The target is the mitochondrial 39S ribosomal protein L33 from Tylenchina.

Target sequence: MGAKSRFMIVQLKSVISGTTKVWVRERAGDSVKKILFDPALGKEVLFTEFDKVKGKADLKPYVRKMYGLS

Starting minibinder sequence: HSAAEERAEKRALKREILRLIRRLRREGRKLRSPVARRSARTHATILYAFIVGASGNEDSDEAVEGFSVANLEQKVRIAQAAIADTVAFRRRE

Structure prediction before any mutation:
């Protein structure tokens, strides 16, 4: 039995507007940096990880595919 | 605070988070921009998976039993912010 799930949920913040979003990454993975839609600006901007959301989540295959996870 | 009272509080917070997720999905479907619609749907899907856990059963409290009340309150705030951002974007769209 593993100690924790392979994946974790994190909070990202727009570098321009400060808008926050949730994202999923591997627990052992690097901090997330991604170009994502920013609703405050109406366009895609850089979001960087700033916080972790505590909890357990089992990700169904389609969710993993949505975020480029295996 | 008793264990039973804490469990009841967590259940109430879970129900509120699920209600907010449903509202986020509804507000997201109203957006004209396909990219914005997908963004709202993605956000709701992640929050849902977090609250319902592996079971996929909304009636199960197993997933939320692992959160503190404070952690669940944070998730309420996250969902509320996502809704507010979605509604604000729709008004400008």
């Amino acid at each position: 039995m593993g100690a924790k799930s392979r994946f974790m949920i994190v909070q990202l913040k727009s570098v321009i507007s400060g808008t926050t979003k949730v994202w999923v990454r591997e627990r052992a993975g690097d901090s997330v940096k991604k170009i994502l839609f920013d609703p405050a600006l109406g366009k895609e901007v850089l979001f960087t990880e700033f916080d972790k959301v505590k909890g357990k989540a089992d990700l169904k295959p389609y969710v993993r595919k949505m975020y480029g996870l295996s | 605070h008793s264990a039973a009272e804490e469990r009841a509080e967590k259940r109430a917070l879970k129900r509120e988070i699920l209600r907010l997720i449903r509202r986020l999905r509804r507000e997201g479907r109203k957006l004209r921009s396909p990219v914005a619609r997908r963004s709202a749907r993605t956000h709701a899907t992640i929050l849902y998976a977090f609250i319902v856990g592996a079971s996929g059963n909304e009636d199960s409290d197993e997933a939320v039993e692992g959160f503190s009340v404070a952690n669940l309150e944070q998730k309420v705030r996250i969902a509320q912010a996502a809704i507010a951002d979605t509604v604000a974007f729709r008004r400008r769209e």

All structures and effects described here come from computation, and none has been measured in an experiment.

## Step 1: Positions 47 and 67

Changing L to V at position 47 and F to Q at position 67 leaves predicted binding about the same. Both new side chains are smaller: V47 only grazes the target's V22, and Q67 gives up most of the ring's packing against target K54 and G55. Possibly in compensation, binder A54 gains a backbone hydrogen bond with target D58, and binder N71 settles against K54. The starting design remains the template, the best design so far on which each step builds.

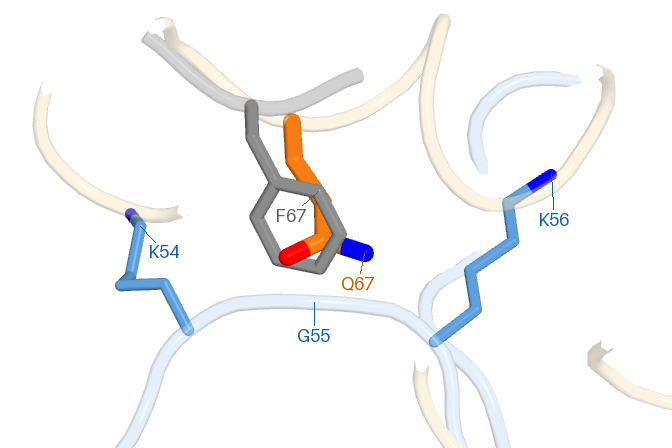
F to Q at position 67 near target K54, G55 and K56, with the old side chain gray, the new one orange and the target's residues blue. Only one of the repeated predictions is pictured each time, with dashes for its possible hydrogen bonds; a bond that most other predictions lack is treated as absent in the text.

## Step 2: Positions 50 and 92

With F to Y at position 50 and R to M at position 92, the design is a poorer predicted binder. In the template, F50 rests on the target's nonpolar I9, V53 and A57, while R92 hydrogen bonds to the backbone of target P39 and A40. Tyrosine adds a polar hydroxyl and methionine cannot donate those bonds, so either could be responsible. The variant has no reliable pose to settle the matter.

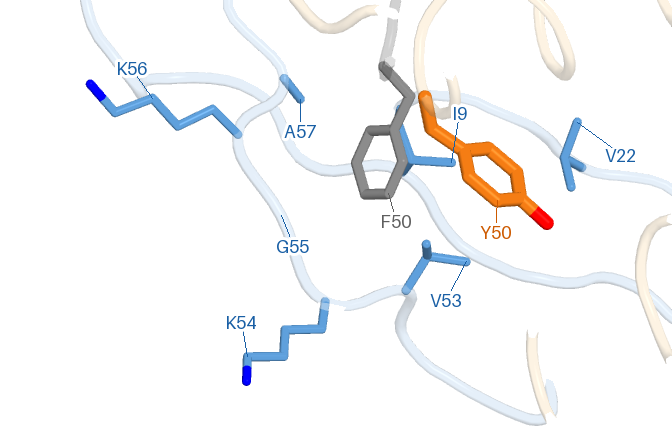
F to Y at position 50, with target I9, V22, V53 and A57.

## Step 3: Position 42

T to I at position 42 makes little difference to predicted binding. The binder's T42, in helix 2, lies against target W23. Isoleucine could plausibly do the same, but the modelled pose is too uncertain to tell, and the template keeps threonine.

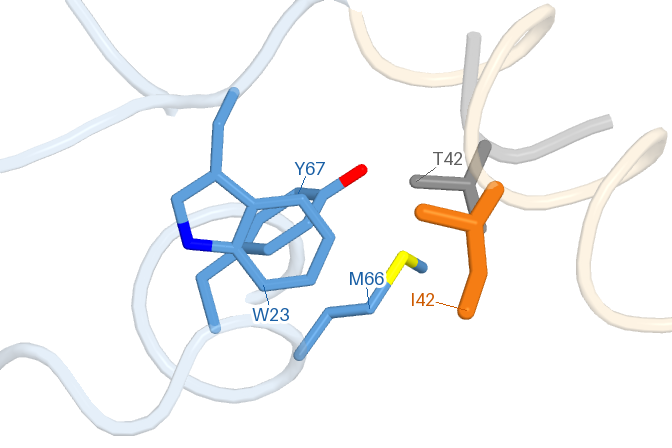
T to I at position 42, beside target W23, M66 and Y67.

## Step 4: Position 85

D to H at position 85 is predicted to diminish binding. The aspartate, in helix 4, sits against target P39. Histidine is bulkier and lacks the negative charge, though with no dependable pose the cause stays open. D85 is retained.

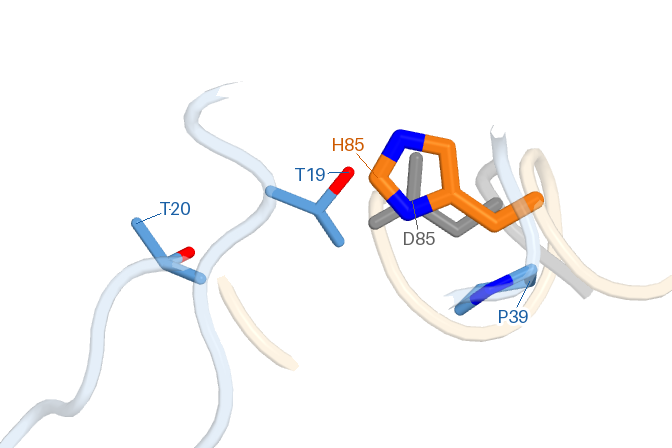
D to H at position 85, near target T19, T20 and P39.

## Step 5: Position 71

Predicted binding holds about level with N to E at position 71. The longer side chain packs against target K54, which the asparagine only brushes, but binder I46 loses its contact with target I9. The two effects may cancel, and the template is unchanged.

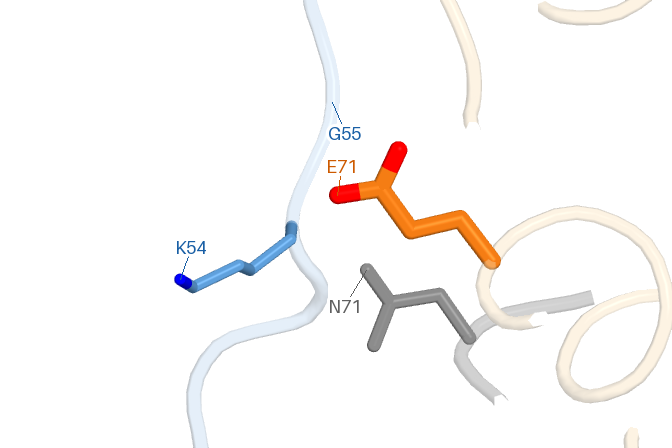
N to E at position 71, with target K54 and G55.

## Step 6: Position 71 again

N to D at position 71 is predicted to boost binding, and this design becomes the template. The contacts do not show why, since aspartate skims target K54 just as asparagine does. A negative charge near a lysine could help, but glutamate offers the same charge without the benefit, so the shorter side chain may matter too.

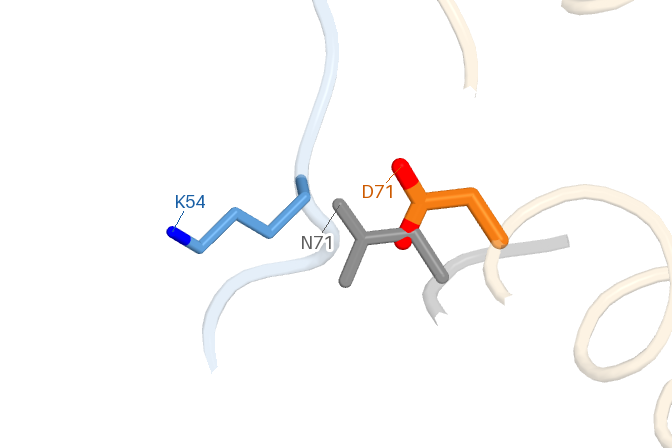
N to D at position 71, next to target K54.

## Step 7: Position 36

A to L at position 36 yields a much poorer predicted binder. The alanine's methyl group, on helix 2, lies against the ring of target F37. Leucine may simply be too large for that space, although the variant cannot be placed on the target with confidence. Alanine stays.

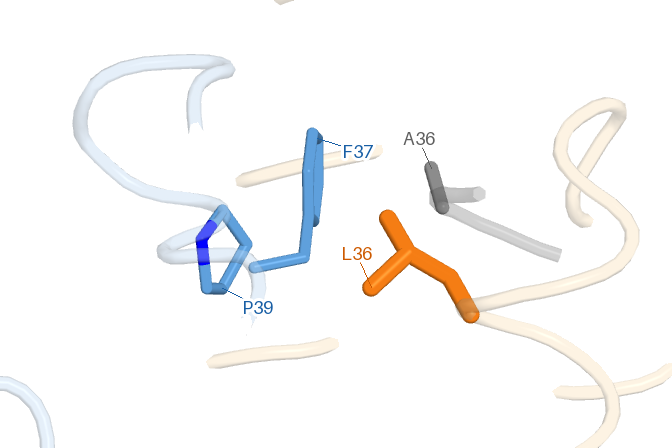
A to L at position 36, beside target F37 and P39.

## Step 8: Position 54

Swapping A to H at position 54 has little effect on predicted binding. This loop residue packs against target D58 either way, and the histidine variant adds a backbone hydrogen bond to target K60. The extra bond brings no evident advantage, so the template keeps alanine.

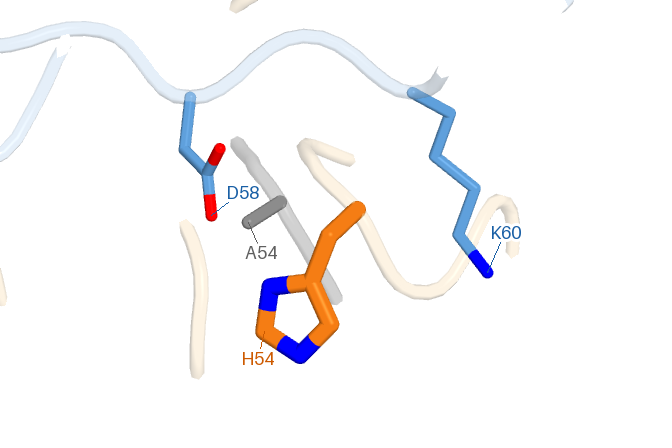
A to H at position 54, with target D58 and K60.

## Step 9: Position 43

H to Q at position 43 is predicted to boost binding greatly. Like histidine, glutamine leans on target K21 and hydrogen bonds to the backbone of target V22, but it no longer packs against V22. Binder F50 also gains contact with target A57. A flexible amide may meet the target's strand at a better angle than a rigid ring, though these modest shifts hardly explain so large a gain. Q43 joins the template.

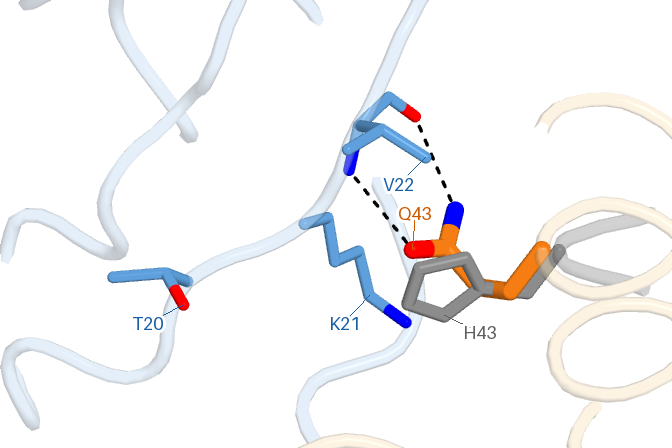
H to Q at position 43, alongside target T20, K21 and V22.

## Step 10: Position 45

T to N at position 45 leaves the design neither a better nor a poorer predicted binder. Threonine packs against target Y67, whereas asparagine makes only glancing contact with Y67 and M66. Elsewhere, binder I78 reaches target V53, perhaps offsetting the loss. The template stays as it is.

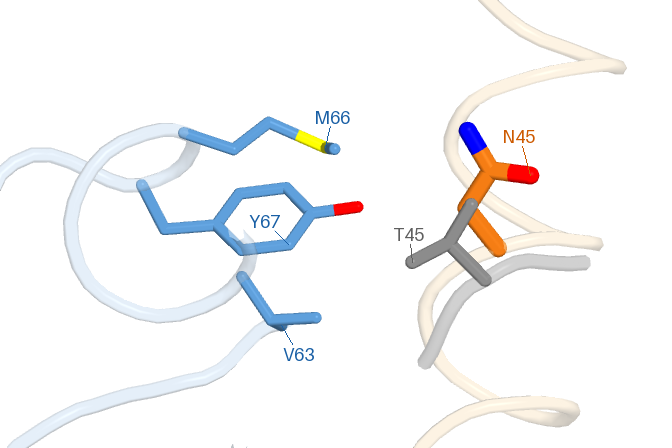
T to N at position 45, near target V63, M66 and Y67.

## Step 11: Positions 39 and 47

Together, S to V at position 39 and L to I at position 47 are predicted to diminish binding sharply. V39 still packs on target F37 but has no hydroxyl to keep serine's hydrogen bond to target K21, and I47 loses leucine's hold on target V22. Along helix 2, binder V35, T42 and T45 also lose contact with target E44, W23 and Y67, respectively. The missing hydrogen bond is a plausible cause, but the two changes cannot be separated, and neither is kept.

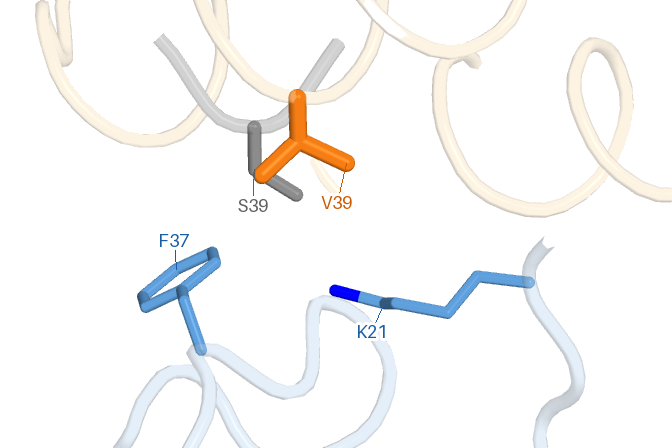
S to V at position 39, with target K21 and F37.

## Step 12: Positions 45 and 75

Combining T to N at position 45 with K to P at position 75 gives a better predicted binder. N45 trades threonine's packing on target Y67 for a light touch on Y62. P75, in helix 4, makes no lasting contact, where lysine grazed target V53 and K54. The new packing is elsewhere: binder I46 and A49 meet target Y62, and binder F50 meets target G55.

Since N45 alone makes little difference, the proline appears to matter, by itself or with N45. It may adjust how the helices sit, or help by removing a positive charge near target K54. Both changes enter the template.

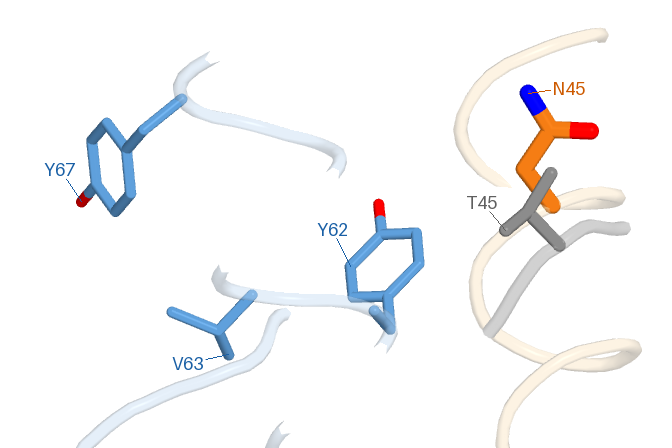
T to N at position 45, near target Y62, V63 and Y67.

## Step 13: Position 54 again

A to E at position 54 is predicted to diminish binding. Glutamate still packs against target D58, but this brings two negative charges together. Binder I46 and A49 also lose target Y62, and binder F67 loses target A57. Since histidine was tolerated here on an earlier template, repulsion is a likelier cause than size. The template keeps A54.

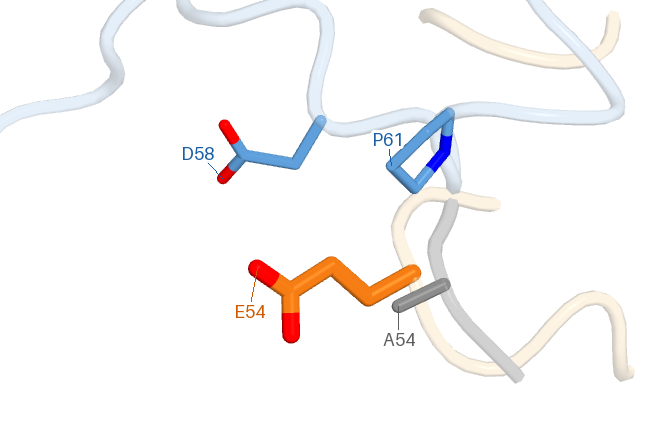
E replacing A at position 54, beside target D58 and P61.

## Step 14: Positions 46 and 50

The design carrying I to M at position 46 and F to W at position 50 is a poorer predicted binder. M46 keeps target V22, W23 and V24, but loses I9 and exchanges Y62 for Y67. W50 keeps target I9 and V53, adds V22 and hydrogen bonds to the backbone of K54, while giving up G55, A57 and L59.

Binder D71 gains a salt bridge with target K54 and binder N45 packs on target Y67, but binder A49 and F67 lose target Y62 and A57. The original pair seems to fit this largely nonpolar surface better, and both residues stay.

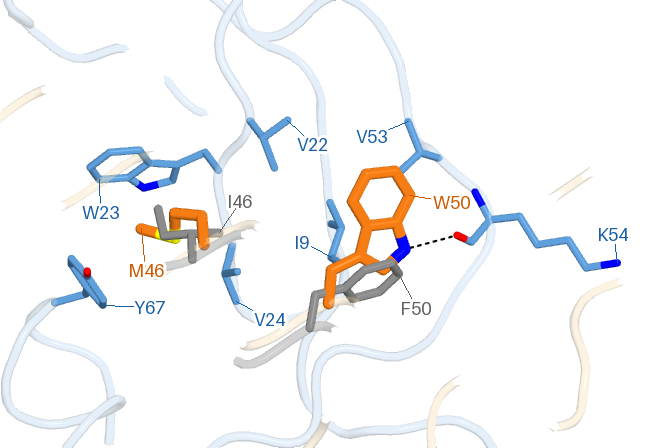
I to M at position 46 and F to W at position 50, with target I9, V22, W23, V24, V53, K54 and Y67.

## Step 15: Position 89

Predicted binding is greatly diminished by F to M at position 89. The phenylalanine, in helix 4, covers target F37, P39 and G42, while methionine reaches only F37 and P39. Binder V35 also loses target E44, and binder I46 and A49 lose target Y62. A broad, flat ring probably anchors this end of the interface in a way a flexible chain cannot, and F89 is retained.

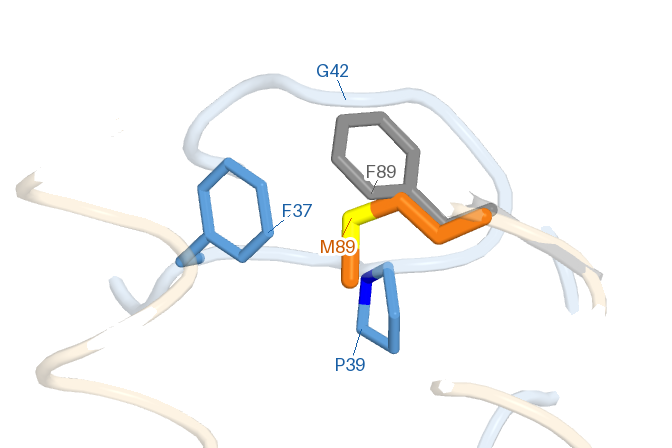
F to M at position 89, against target F37, P39 and G42.

## Step 16: Position 85 again

D to S at position 85 makes for a poorer predicted binder. Serine still packs against target P39, and the differences lie farther off. Binder T42 and I46 gain target Y67 and binder L47 gains target V22, while I46 loses target Y62 and binder F67 loses target A57. Both a larger and a smaller replacement fall short here, which suggests that aspartate's charge or shape matters, though no contact shows how. D85 stays.

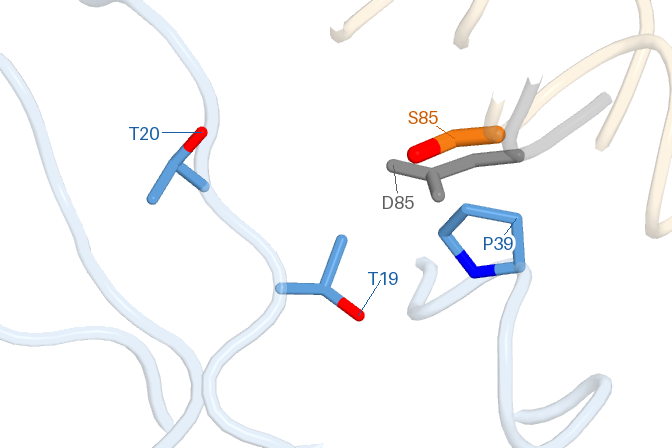
D to S at position 85, near target T19, T20 and P39.

## The resulting design

The best design is the template from step 12. It carries H to Q at position 43, T to N at position 45, N to D at position 71 and K to P at position 75. It is a far better predicted binder than the starting design, and its interface is modelled with confidence.

Final sequence: HSAAEERAEKRALKREILRLIRRLRREGRKLRSPVARRSARTQANILYAFIVGASGNEDSDEAVEGFSVADLEQPVRIAQAAIADTVAFRRRE

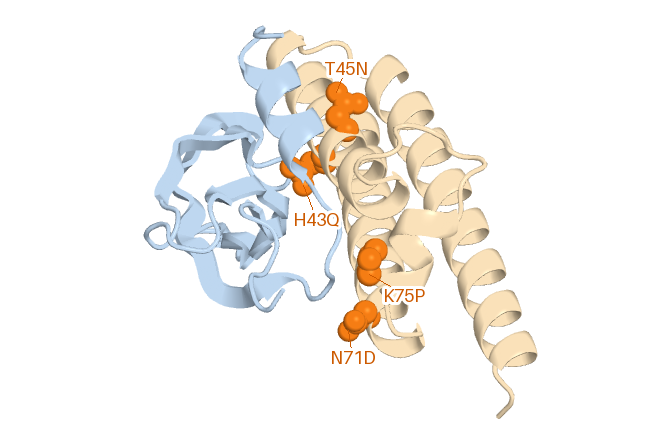
The whole final complex, with the target pale blue, the binder pale orange and the side chains that differ from the start as orange spheres.

## What this target wants

The predictions favor a nonpolar center, with binder I46 on target I9, V22, W23, V24 and Y62, and binder F50 on target I9, V53, G55, A57 and L59. Around target F37 and P39, they favor a small alanine at binder position 36, an aromatic ring at 89 and aspartate at 85.

Among polar residues, the clearest preference is for glutamine at binder position 43, bonded to the backbone of target V22. The modelled interface also holds hydrogen bonds from binder S39 to target K21, Q74 to target Q11 and R92 to the backbone of target P39, though none is tested alone. Aspartate at binder position 71 and the pairing of N45 with P75 are favored despite little direct contact.

The predictions argue against extra bulk at binder position 36, losing the ring at 89, histidine or serine at 85, and a negative charge at 54 beside target D58. More tentatively, because the changes come in pairs, they argue against replacing binder S39, I46, F50 or R92.